A glutamate on a loop of the target, a bacterial DUF952 domain-containing protein, sits where the two chains of this antibody Fv meet, its charge answered by both VH and VL. All structures here are computed, and every change in binding is a prediction rather than a measurement.

Target: MIAQGRILHVTTPEAWRRDAETPFYEAESLASEGFIHNCRPGQLRGVLGRHFAGHRALVLLVVDASRLTSEVREEESHGETFPHVYGPIDRAAVVSVLPIETDSTGRFTLPEGIE

Starting design: VH: DVQLQESGPSLVKPSQTLSLTCSVTGDPGKVLYWSWIRKFPGNRLEYMGFVDYDGNAEYNPSLKSRISITRDTSKNQYYLDLNSVTTEDTATYYCANALLRYWGQGTLVTVSA VL: DIVLTQSPATLSVTPGNSVSLSCRASQSVNLKLHWYQQKSHESPRLLIKYASYLLSGIPSRFSGSGSGTDFTLSINSVETEDFGMYFCQQALKLLTTFGGGTKLEIK

Predicted starting complex, target first:
Amino acid sequence: MIAQGRILHVTTPEAWRRDAETPFYEAESLASEGFIHNCRPGQLRGVLGRHFAGHRALVLLVVDASRLTSEVREEESHGETFPHVYGPIDRAAVVSVLPIETDSTGRFTLPEGIE
Amino acid sequence: DVQLQESGPSLVKPSQTLSLTCSVTGDPGKVLYWSWIRKFPGNRLEYMGFVDYDGNAEYNPSLKSRISITRDTSKNQYYLDLNSVTTEDTATYYCANALLRYWGQGTLVTVSA
Amino acid sequence: DIVLTQSPATLSVTPGNSVSLSCRASQSVNLKLHWYQQKSHESPRLLIKYASYLLSGIPSRFSGSGSGTDFTLSINSVETEDFGMYFCQQALKLLTTFGGGTKLEIK
Repeated sequence: MIAQGRILHVTTPEAWRRDAETPFYEAESLASEGFIHNCRPGQLRGVLGRHFAGHRALVLLVVDASRLTSEVREEESHGETFPHVYGPIDRAAVVSVLPIETDSTGRFTLPEGIE
Repeated sequence: DVQLQESGPSLVKPSQTLSLTCSVTGDPGKVLYWSWIRKFPGNRLEYMGFVDYDGNAEYNPSLKSRISITRDTSKNQYYLDLNSVTTEDTATYYCANALLRYWGQGTLVTVSA
Repeated sequence: DIVLTQSPATLSVTPGNSVSLSCRASQSVNLKLHWYQQKSHESPRLLIKYASYLLSGIPSRFSGSGSGTDFTLSINSVETEDFGMYFCQQALKLLTTFGGGTKLEIK
């Protein structure tokens, strides 16, 4: 079970390691959309299906929203409300980095307690 | 690659509205957050404002009564309207993305009678 | 508004010498301070992000330091291609601001 007040970000290993020496993580969406996409545990399967079809291996960031120095806005998308981070994610706010991979059917196997 | 191009008039008369378009081309994906910046003849940069993911805009307080930033996502275009211009609005105008990493080449707008 | 004050306004230097440019913020911006270079007839180019992190492709003679309210851009052994305008930018707020700029010119 993910602790209350935590949000999830799906990214690639390459994106997570980019500029790893800096105190801030920047997703590509920060430049193009002005925010970094995040979701809550119950929303994760939907996010994977809509935006990450075809990926075999990804990285799940577990983010403690209380440690962020960027504004979090609750915004509607696809009939749900998502936590969008308007600015970089403080690396110190990332409490877990969890690799996820697809099984033989193409479905992601998620770590226990993540949903 | 993302490419940005400002377009609009190079000469505007005082009291008129300056209207500029930023067109985004190349492989931009979904570009939904947009900034306008200007550079005055004395080389000072001024951040003018942005339009965000939801289409909401925020503006530099010094311009708030005269500025409008809008978008047409179907055309991948972003717009700047600056009302009631004076010669003090003569500047090179740039559009840029949220992180100010991709900038247009700029367009000089002269406000003169 | 967060006001950024850059000094000096103009800095004349002989190539080969080293310089430091100052940016002071009216309130803490933590590490969310970026440095840009703008040469004549060009768009601004990001040199340094988050106070001290040099962008790929930027010469190592450039460096940045500071946090909170006081920031410095240093150029070790200025080259002729370095002349132009330098701006700091605070990225703490979505409605960002720039400093007034420092013109680096040949002595």

Numbering runs sequentially along each chain. Binder residues carry VH or VL, and unprefixed residues are the target's. The glutamate is Glu26, which forms salt bridges with VH Arg101 and VL Lys49 and a hydrogen bond with VL Tyr50.

## Round 1

What is your verdict on VH L99I with VL Y50H/Y53K: a help, a hindrance, or neither? A large predicted hindrance. Beforehand, VH Leu99 in CDR-H3 rests on Leu30 and Ala31. In CDR-L2, VL Tyr50 lies against Phe24, Glu26 and Pro88, and VL Tyr53 covers Glu21 to Pro23. The variant has no reliable placement, so the blame cannot be divided.

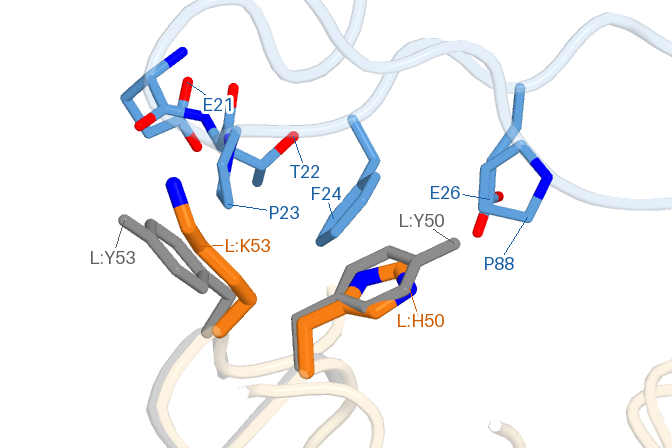
VL Y50H/Y53K overlaid on the earlier pose near Glu21, Phe24 and Glu26, with old side chains gray, new ones orange and target residues blue. Throughout, dashed lines are the polar contacts of just the one model drawn; only those that persist from model to model count as bonds in the text.

## Round 2

Does VH L32Y/L100G strengthen, weaken or preserve binding? It weakens it greatly, by this estimate. VH Leu32 in CDR-H1 only grazes Ser32 and Glu33, and VH Leu100 in CDR-H3 has no lasting contact, yet no dependable pose emerges. The contacts do not explain this, though glycine may loosen the loop.

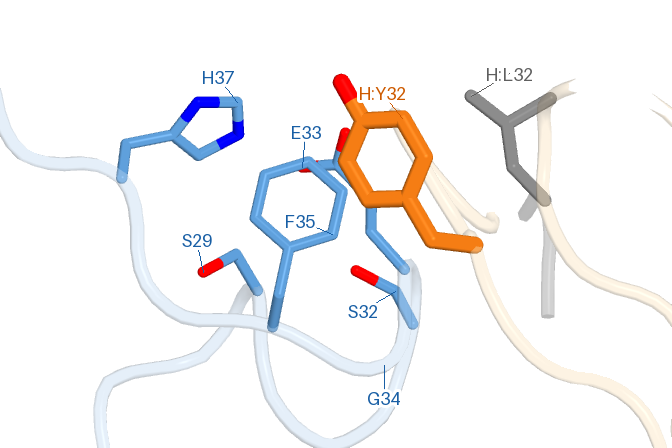
VH L32Y overlaid on the earlier pose near Ser32, Glu33 and Phe35.

## Round 3

Before I order VL Y50R, does it hurt binding? Yes, predicted binding suffers badly, and the pose becomes uncertain. Arginine might seem a natural partner for Glu26, but that residue already has positive neighbours, and the tyrosine ring against Phe24 and Pro88 is probably hard to replace.

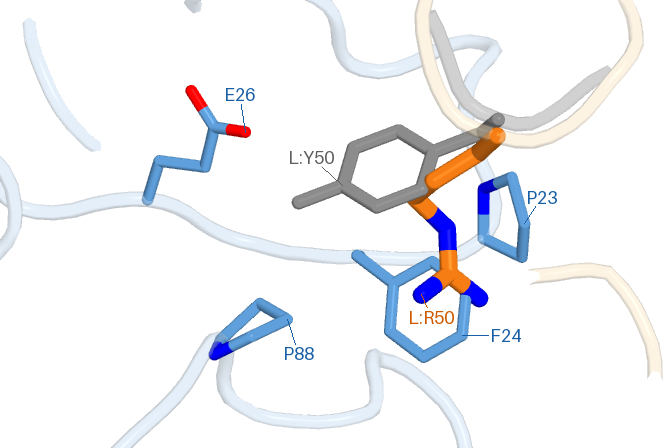
VL Y50R overlaid on the earlier pose near Phe24, Glu26 and Pro88.

## Round 4

Is VH L32Q/Y33R a help, a hindrance, or neither? A predicted hindrance. VH Gln32 settles against Ser32, but VH Arg33 only brushes Glu33 and Gly34, where the tyrosine packed. In CDR-H2, VH Asp52 loses its salt bridge to Arg73 and VH Tyr53 leaves Phe35, losses that seem to outweigh the gains.

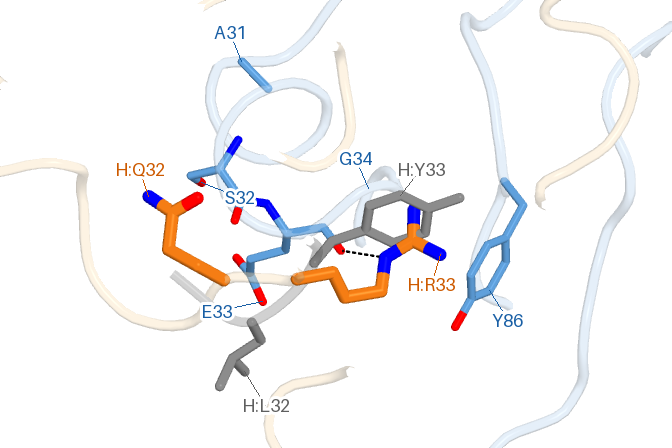
VH L32Q/Y33R beside Ser32, Glu33 and Gly34.

## Round 5

What is your estimate for VL Y50Q? Binding weakens sharply in the model, with no trustworthy pose. Glutamine could in principle hydrogen-bond to Glu26, but it offers Phe24 and Pro88 no ring, which suggests that a polar group alone is insufficient.

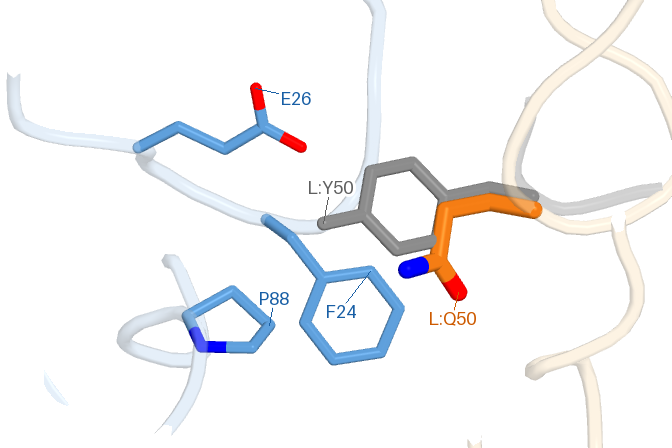
VL Y50Q overlaid on the earlier pose near Phe24, Glu26 and Pro88.

## Round 6

Would VH Y33G with VL K49R hurt binding? Yes, predicted binding falls steeply, and no clear placement is found. Glycine removes the side chain lying on Glu33 and Gly34. Arginine keeps the charge of framework residue VL Lys49, which pairs with Asp19 and Glu26, but changes its shape. Either could be responsible.

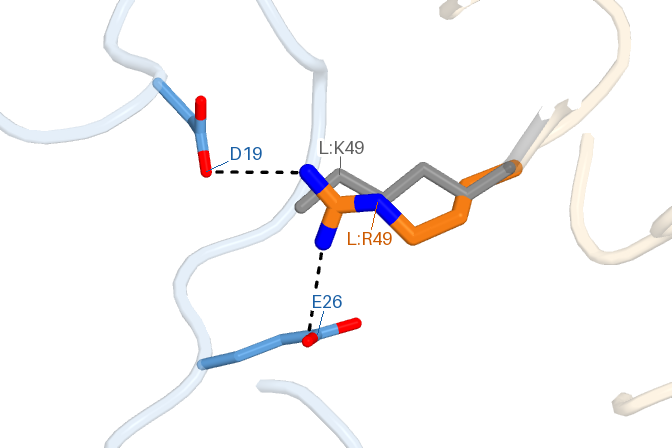
VL K49R beside Asp19 and Glu26.

## Round 7

Could you give me your verdict on VH L32Q/Y33R/Y53K? A predicted help, making this the best design so far. VH Gln32 forms a backbone-to-backbone hydrogen bond with Ser32 and packs on Glu33, while VH Arg33 rests on Gly34. VH Lys53 keeps the tyrosine's contact with Phe35 but not His84. VH Asp52 loses Arg73, and VH Asp54 escapes the like charge of Glu75.

Only VH Y53K separates this variant from round 4, so the lysine tips the balance in this setting, perhaps by letting CDR-H1 settle against the target's helix.

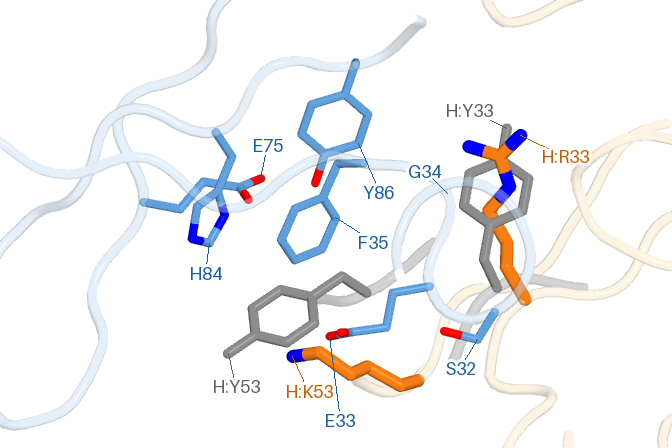
VH Y33R/Y53K near Glu33, Gly34 and Phe35.

## Round 8

Does VL N30K/K32L strengthen, weaken or preserve binding? It strengthens it, by this estimate, and both CDR-L1 mutations carry forward. VL Leu32 gives up the lysine's hydrogen bonds to Thr69 and Ser70, keeps its packing on Phe24 and Thr69, and adds Pro88. VL Lys30, like the asparagine before it, only skims Thr69. A nonpolar side chain plausibly suits this patch, though neither mutation is tested alone.

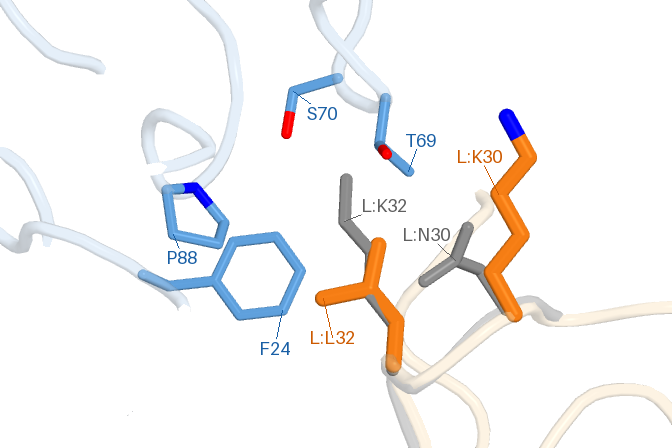
VL N30K/K32L near Phe24, Thr69 and Pro88.

## Round 9

Before I order VL L32M/L94Y, does it hurt? Yes, predicted binding suffers. VL Met32 touches the same residues as the leucine. In CDR-L3, VL Tyr94 lies against Arg73, whereas the leucine packed on Tyr86. That lost contact is a possible cause, as is methionine's greater flexibility.

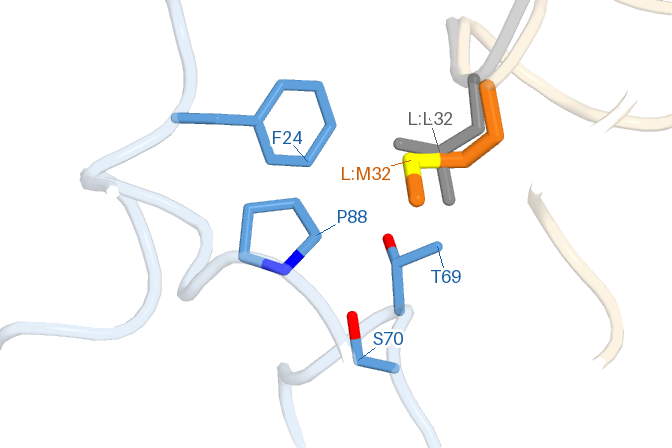
VL L32M beside Phe24, Thr69 and Pro88.

## Round 10

Is VH R33Q with VL L94W a help, a hindrance, or neither? A hindrance, as modelled. VH Gln33 keeps the backbone bond to Ser32 that the arginine now makes and adds a hydrogen bond to the Glu33 backbone, but leaves Gly34. VL Trp94 loses Tyr86 and hardly reaches Arg73, hinting again that a large ring fits poorly there.

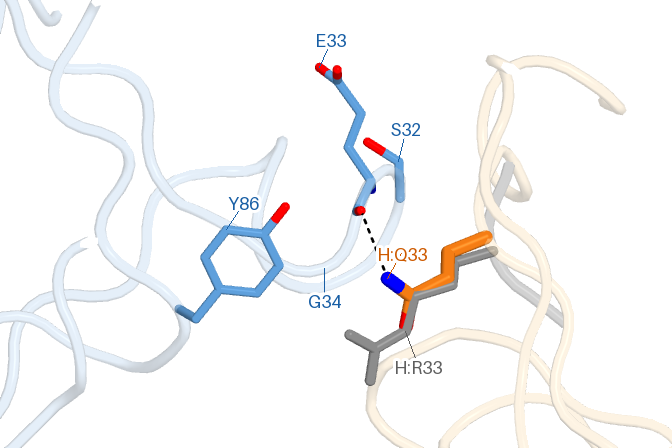
VH R33Q beside Ser32, Glu33 and Gly34.

## Round 11

What is your estimate for VH R33Y/K53Y with VL L32K? A large predicted weakening. These reversions restore the VH Asp52 salt bridge to Arg73 and the VL Lys32 hydrogen bonds, but also bring VH Asp54 back near Glu75. VH Tyr53 regains Phe35 and His84, VH Tyr33 turns to Tyr86, and VH Gln32 lets go of the helix. The recovered polar contacts apparently cannot repay that loss and the missing leucine packing.

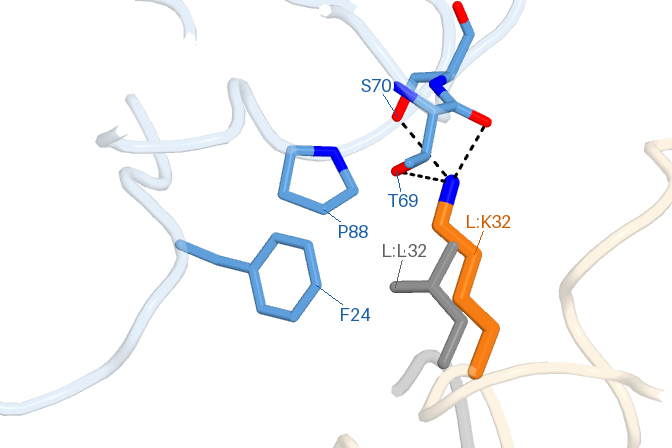
VL L32K near Phe24, Thr69 and Ser70.

## Round 12

Would VH Q32L/R33L hurt binding? Yes, by this prediction. Both leucines keep the backbone bonds to Ser32 and the packing on Glu33, but the Gly34 contact disappears. Arginine's reach, or polar side chains beside acidic Glu33, may therefore matter beyond the backbone pairing.

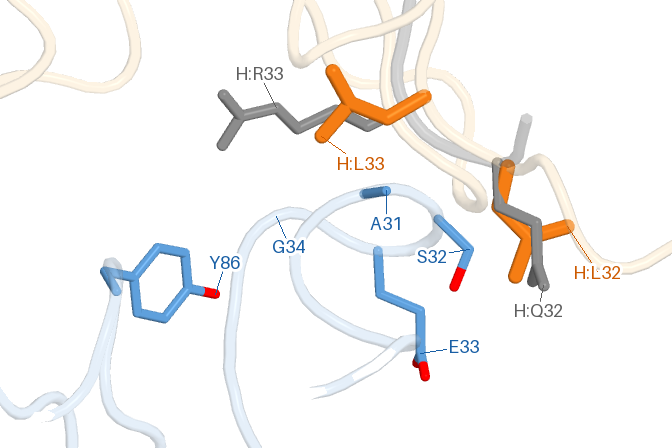
VH Q32L/R33L beside Ser32, Glu33 and Gly34.

## Round 13

What is your verdict on VL Y50W/Y53V? A major predicted hindrance. VL Trp50 reproduces the tyrosine's contacts, including the hydrogen bond to Glu26, while the shorter VL Val53 keeps Thr22 and loses Glu21. Across the interface, VH Gln32 and VH Arg33 lose their bonds to Ser32, so the reshaped CDR-L2 may tilt the whole antibody.

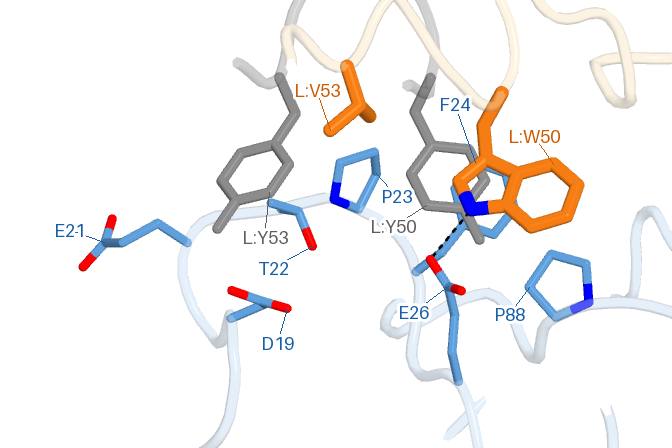
VL Y50W/Y53V near Glu21, Thr22, Phe24 and Glu26.

## Round 14

Does VH K53Y with VL Y50F strengthen, weaken or preserve binding? It weakens it greatly, by this estimate, leaving the pose unresolved. Phenylalanine keeps the ring but lacks the hydroxyl that bonds to Glu26. VH Lys53 only grazes Glu33 at this stage, but reverting it undoes the decisive mutation of round 7, so the hydroxyl's worth is not isolated.

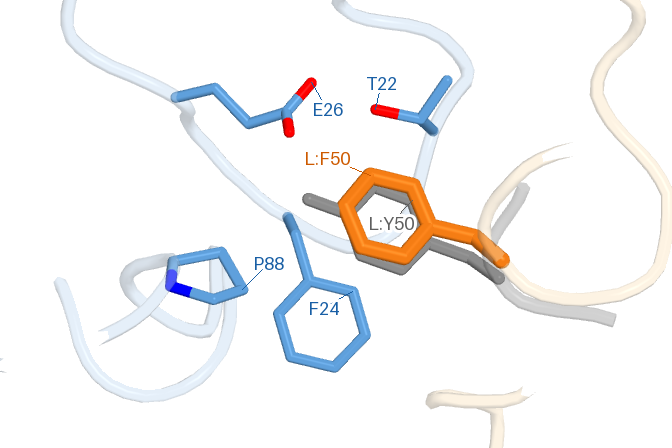
VL Y50F beside Phe24, Glu26 and Pro88.

## Round 15

Before I order VH Q32I/L99M, does it hurt? Yes, computed binding drops. VH Met99 keeps Leu30 and Ala31 and extends to Glu26, and VH Lys53 gains Phe35. However, VH Ile32 touches Ser32 without the backbone bond, and both it and VH Arg33 lose Glu33. Isoleucine's branching next to the backbone may hinder that pairing.

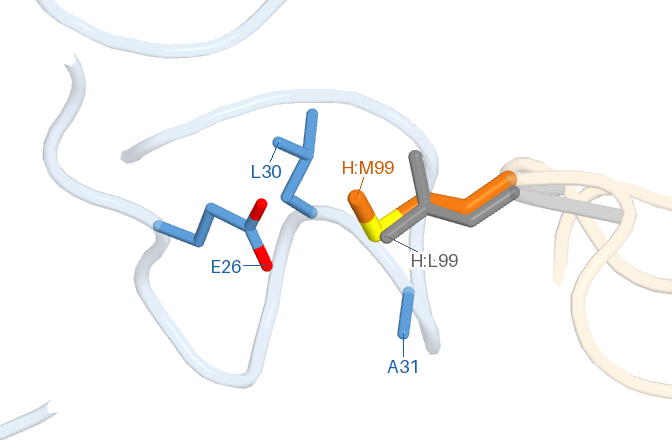
VH L99M beside Glu26, Leu30 and Ala31.

## Round 16

Is VH K30Y/E58S a help, a hindrance, or neither? Neither, really, in the prediction, and it is not kept. VH Tyr30 packs on Glu28 and Ala31, which the lysine only brushed, while VH Ser58 gives up the glutamate's salt bridge to Arg73. CDR-H1 also shifts, trading its bonds to Ser32 for bonds from VH Arg33 to the Leu30 and Ala31 backbone. Gains and losses seem to cancel.

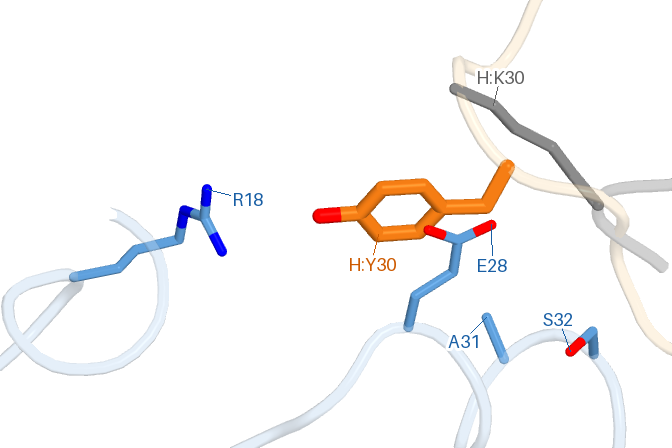
VH K30Y near Glu28, Ala31 and Ser32.

## Round 17

What is your estimate for VH W34V? Predicted binding strengthens, and this becomes the best design so far. Neither tryptophan nor valine makes lasting contact with the target from this CDR-H1 position, but VH Lys53 now packs on Glu33 and Phe35. The effect is presumably indirect, with the smaller side chain letting neighbouring loops resettle.

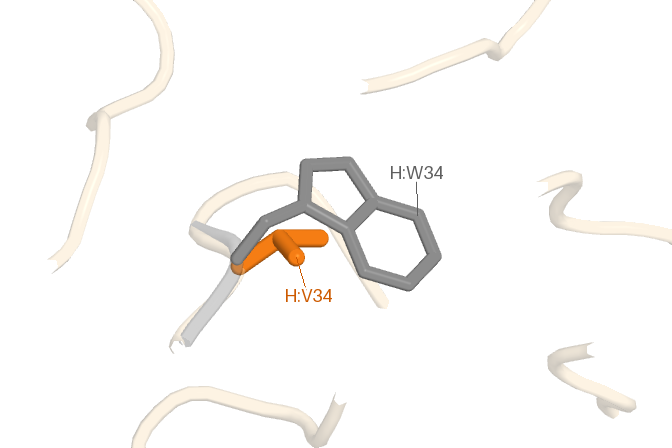
VH W34V, with no target residue close enough to be drawn.

## Round 18

Would VH E58R with VL L32Y hurt binding? Yes, predicted binding suffers heavily. VH Arg58 replaces the salt bridge to Arg73 with a like charge, a likely penalty. VL Tyr32 keeps the leucine's partners, but its bulk may shift the chain: VL Leu31 loses Pro23, VL Tyr53 its bond to the Glu21 backbone, and VL Leu94 its hold on Tyr86.

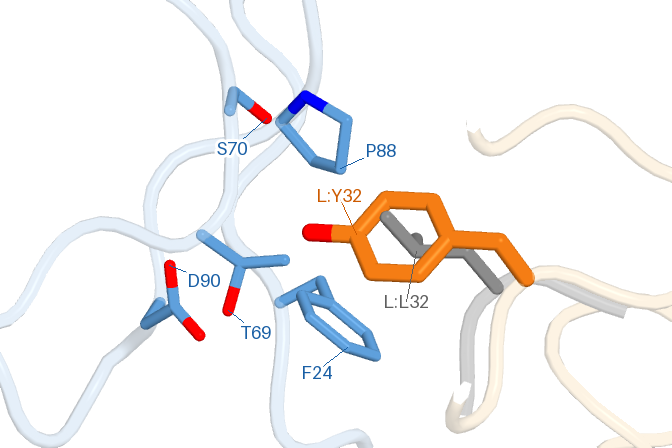
VL L32Y near Phe24, Thr69 and Pro88.

## What does this target want from a binder?

The best design overall comes from round 17 and carries VH L32Q/Y33R/W34V/Y53K and VL N30K/K32L. Its modelled interface is confident, and it is predicted to bind far better than the start.

Final design: VH: DVQLQESGPSLVKPSQTLSLTCSVTGDPGKVQRVSWIRKFPGNRLEYMGFVDKDGNAEYNPSLKSRISITRDTSKNQYYLDLNSVTTEDTATYYCANALLRYWGQGTLVTVSA VL: DIVLTQSPATLSVTPGNSVSLSCRASQSVKLLLHWYQQKSHESPRLLIKYASYLLSGIPSRFSGSGSGTDFTLSINSVETEDFGMYFCQQALKLLTTFGGGTKLEIK

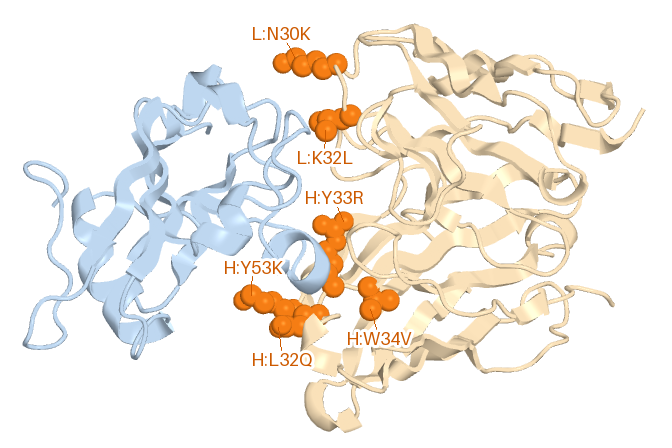
The final complex, with the target pale blue, the binder pale orange and side chains that differ from the start as orange spheres.

Around Glu26, the predictions favor keeping the positive charges of VH Arg101 and VL Lys49, along with VL Tyr50, which supplies both a ring and a hydrogen bond. Every variant replacing that tyrosine fares far worse, though only arginine and glutamine are tested alone. Nearby, they favor VL Tyr53 along Glu21 to Pro23, and leucines at VL 32 against Phe24 and Pro88, VL 94 against Tyr86, and VH 99 against Leu30 and Ala31.

At the helix, they favor backbone pairing with Ser32 and long polar side chains, with VH Gln32 and VH Arg33 accompanied by VH Lys53 and backed by the small VH Val34. VH Glu58 complements Arg73, although other gains may offset its loss.

The predictions argue against a positive charge facing Arg73, large rings at VL 94, and glycine in the VH loops, though each appears only alongside other mutations. They also warn against judging a mutation by its own contacts, since a change in one loop can make or break the hold of another.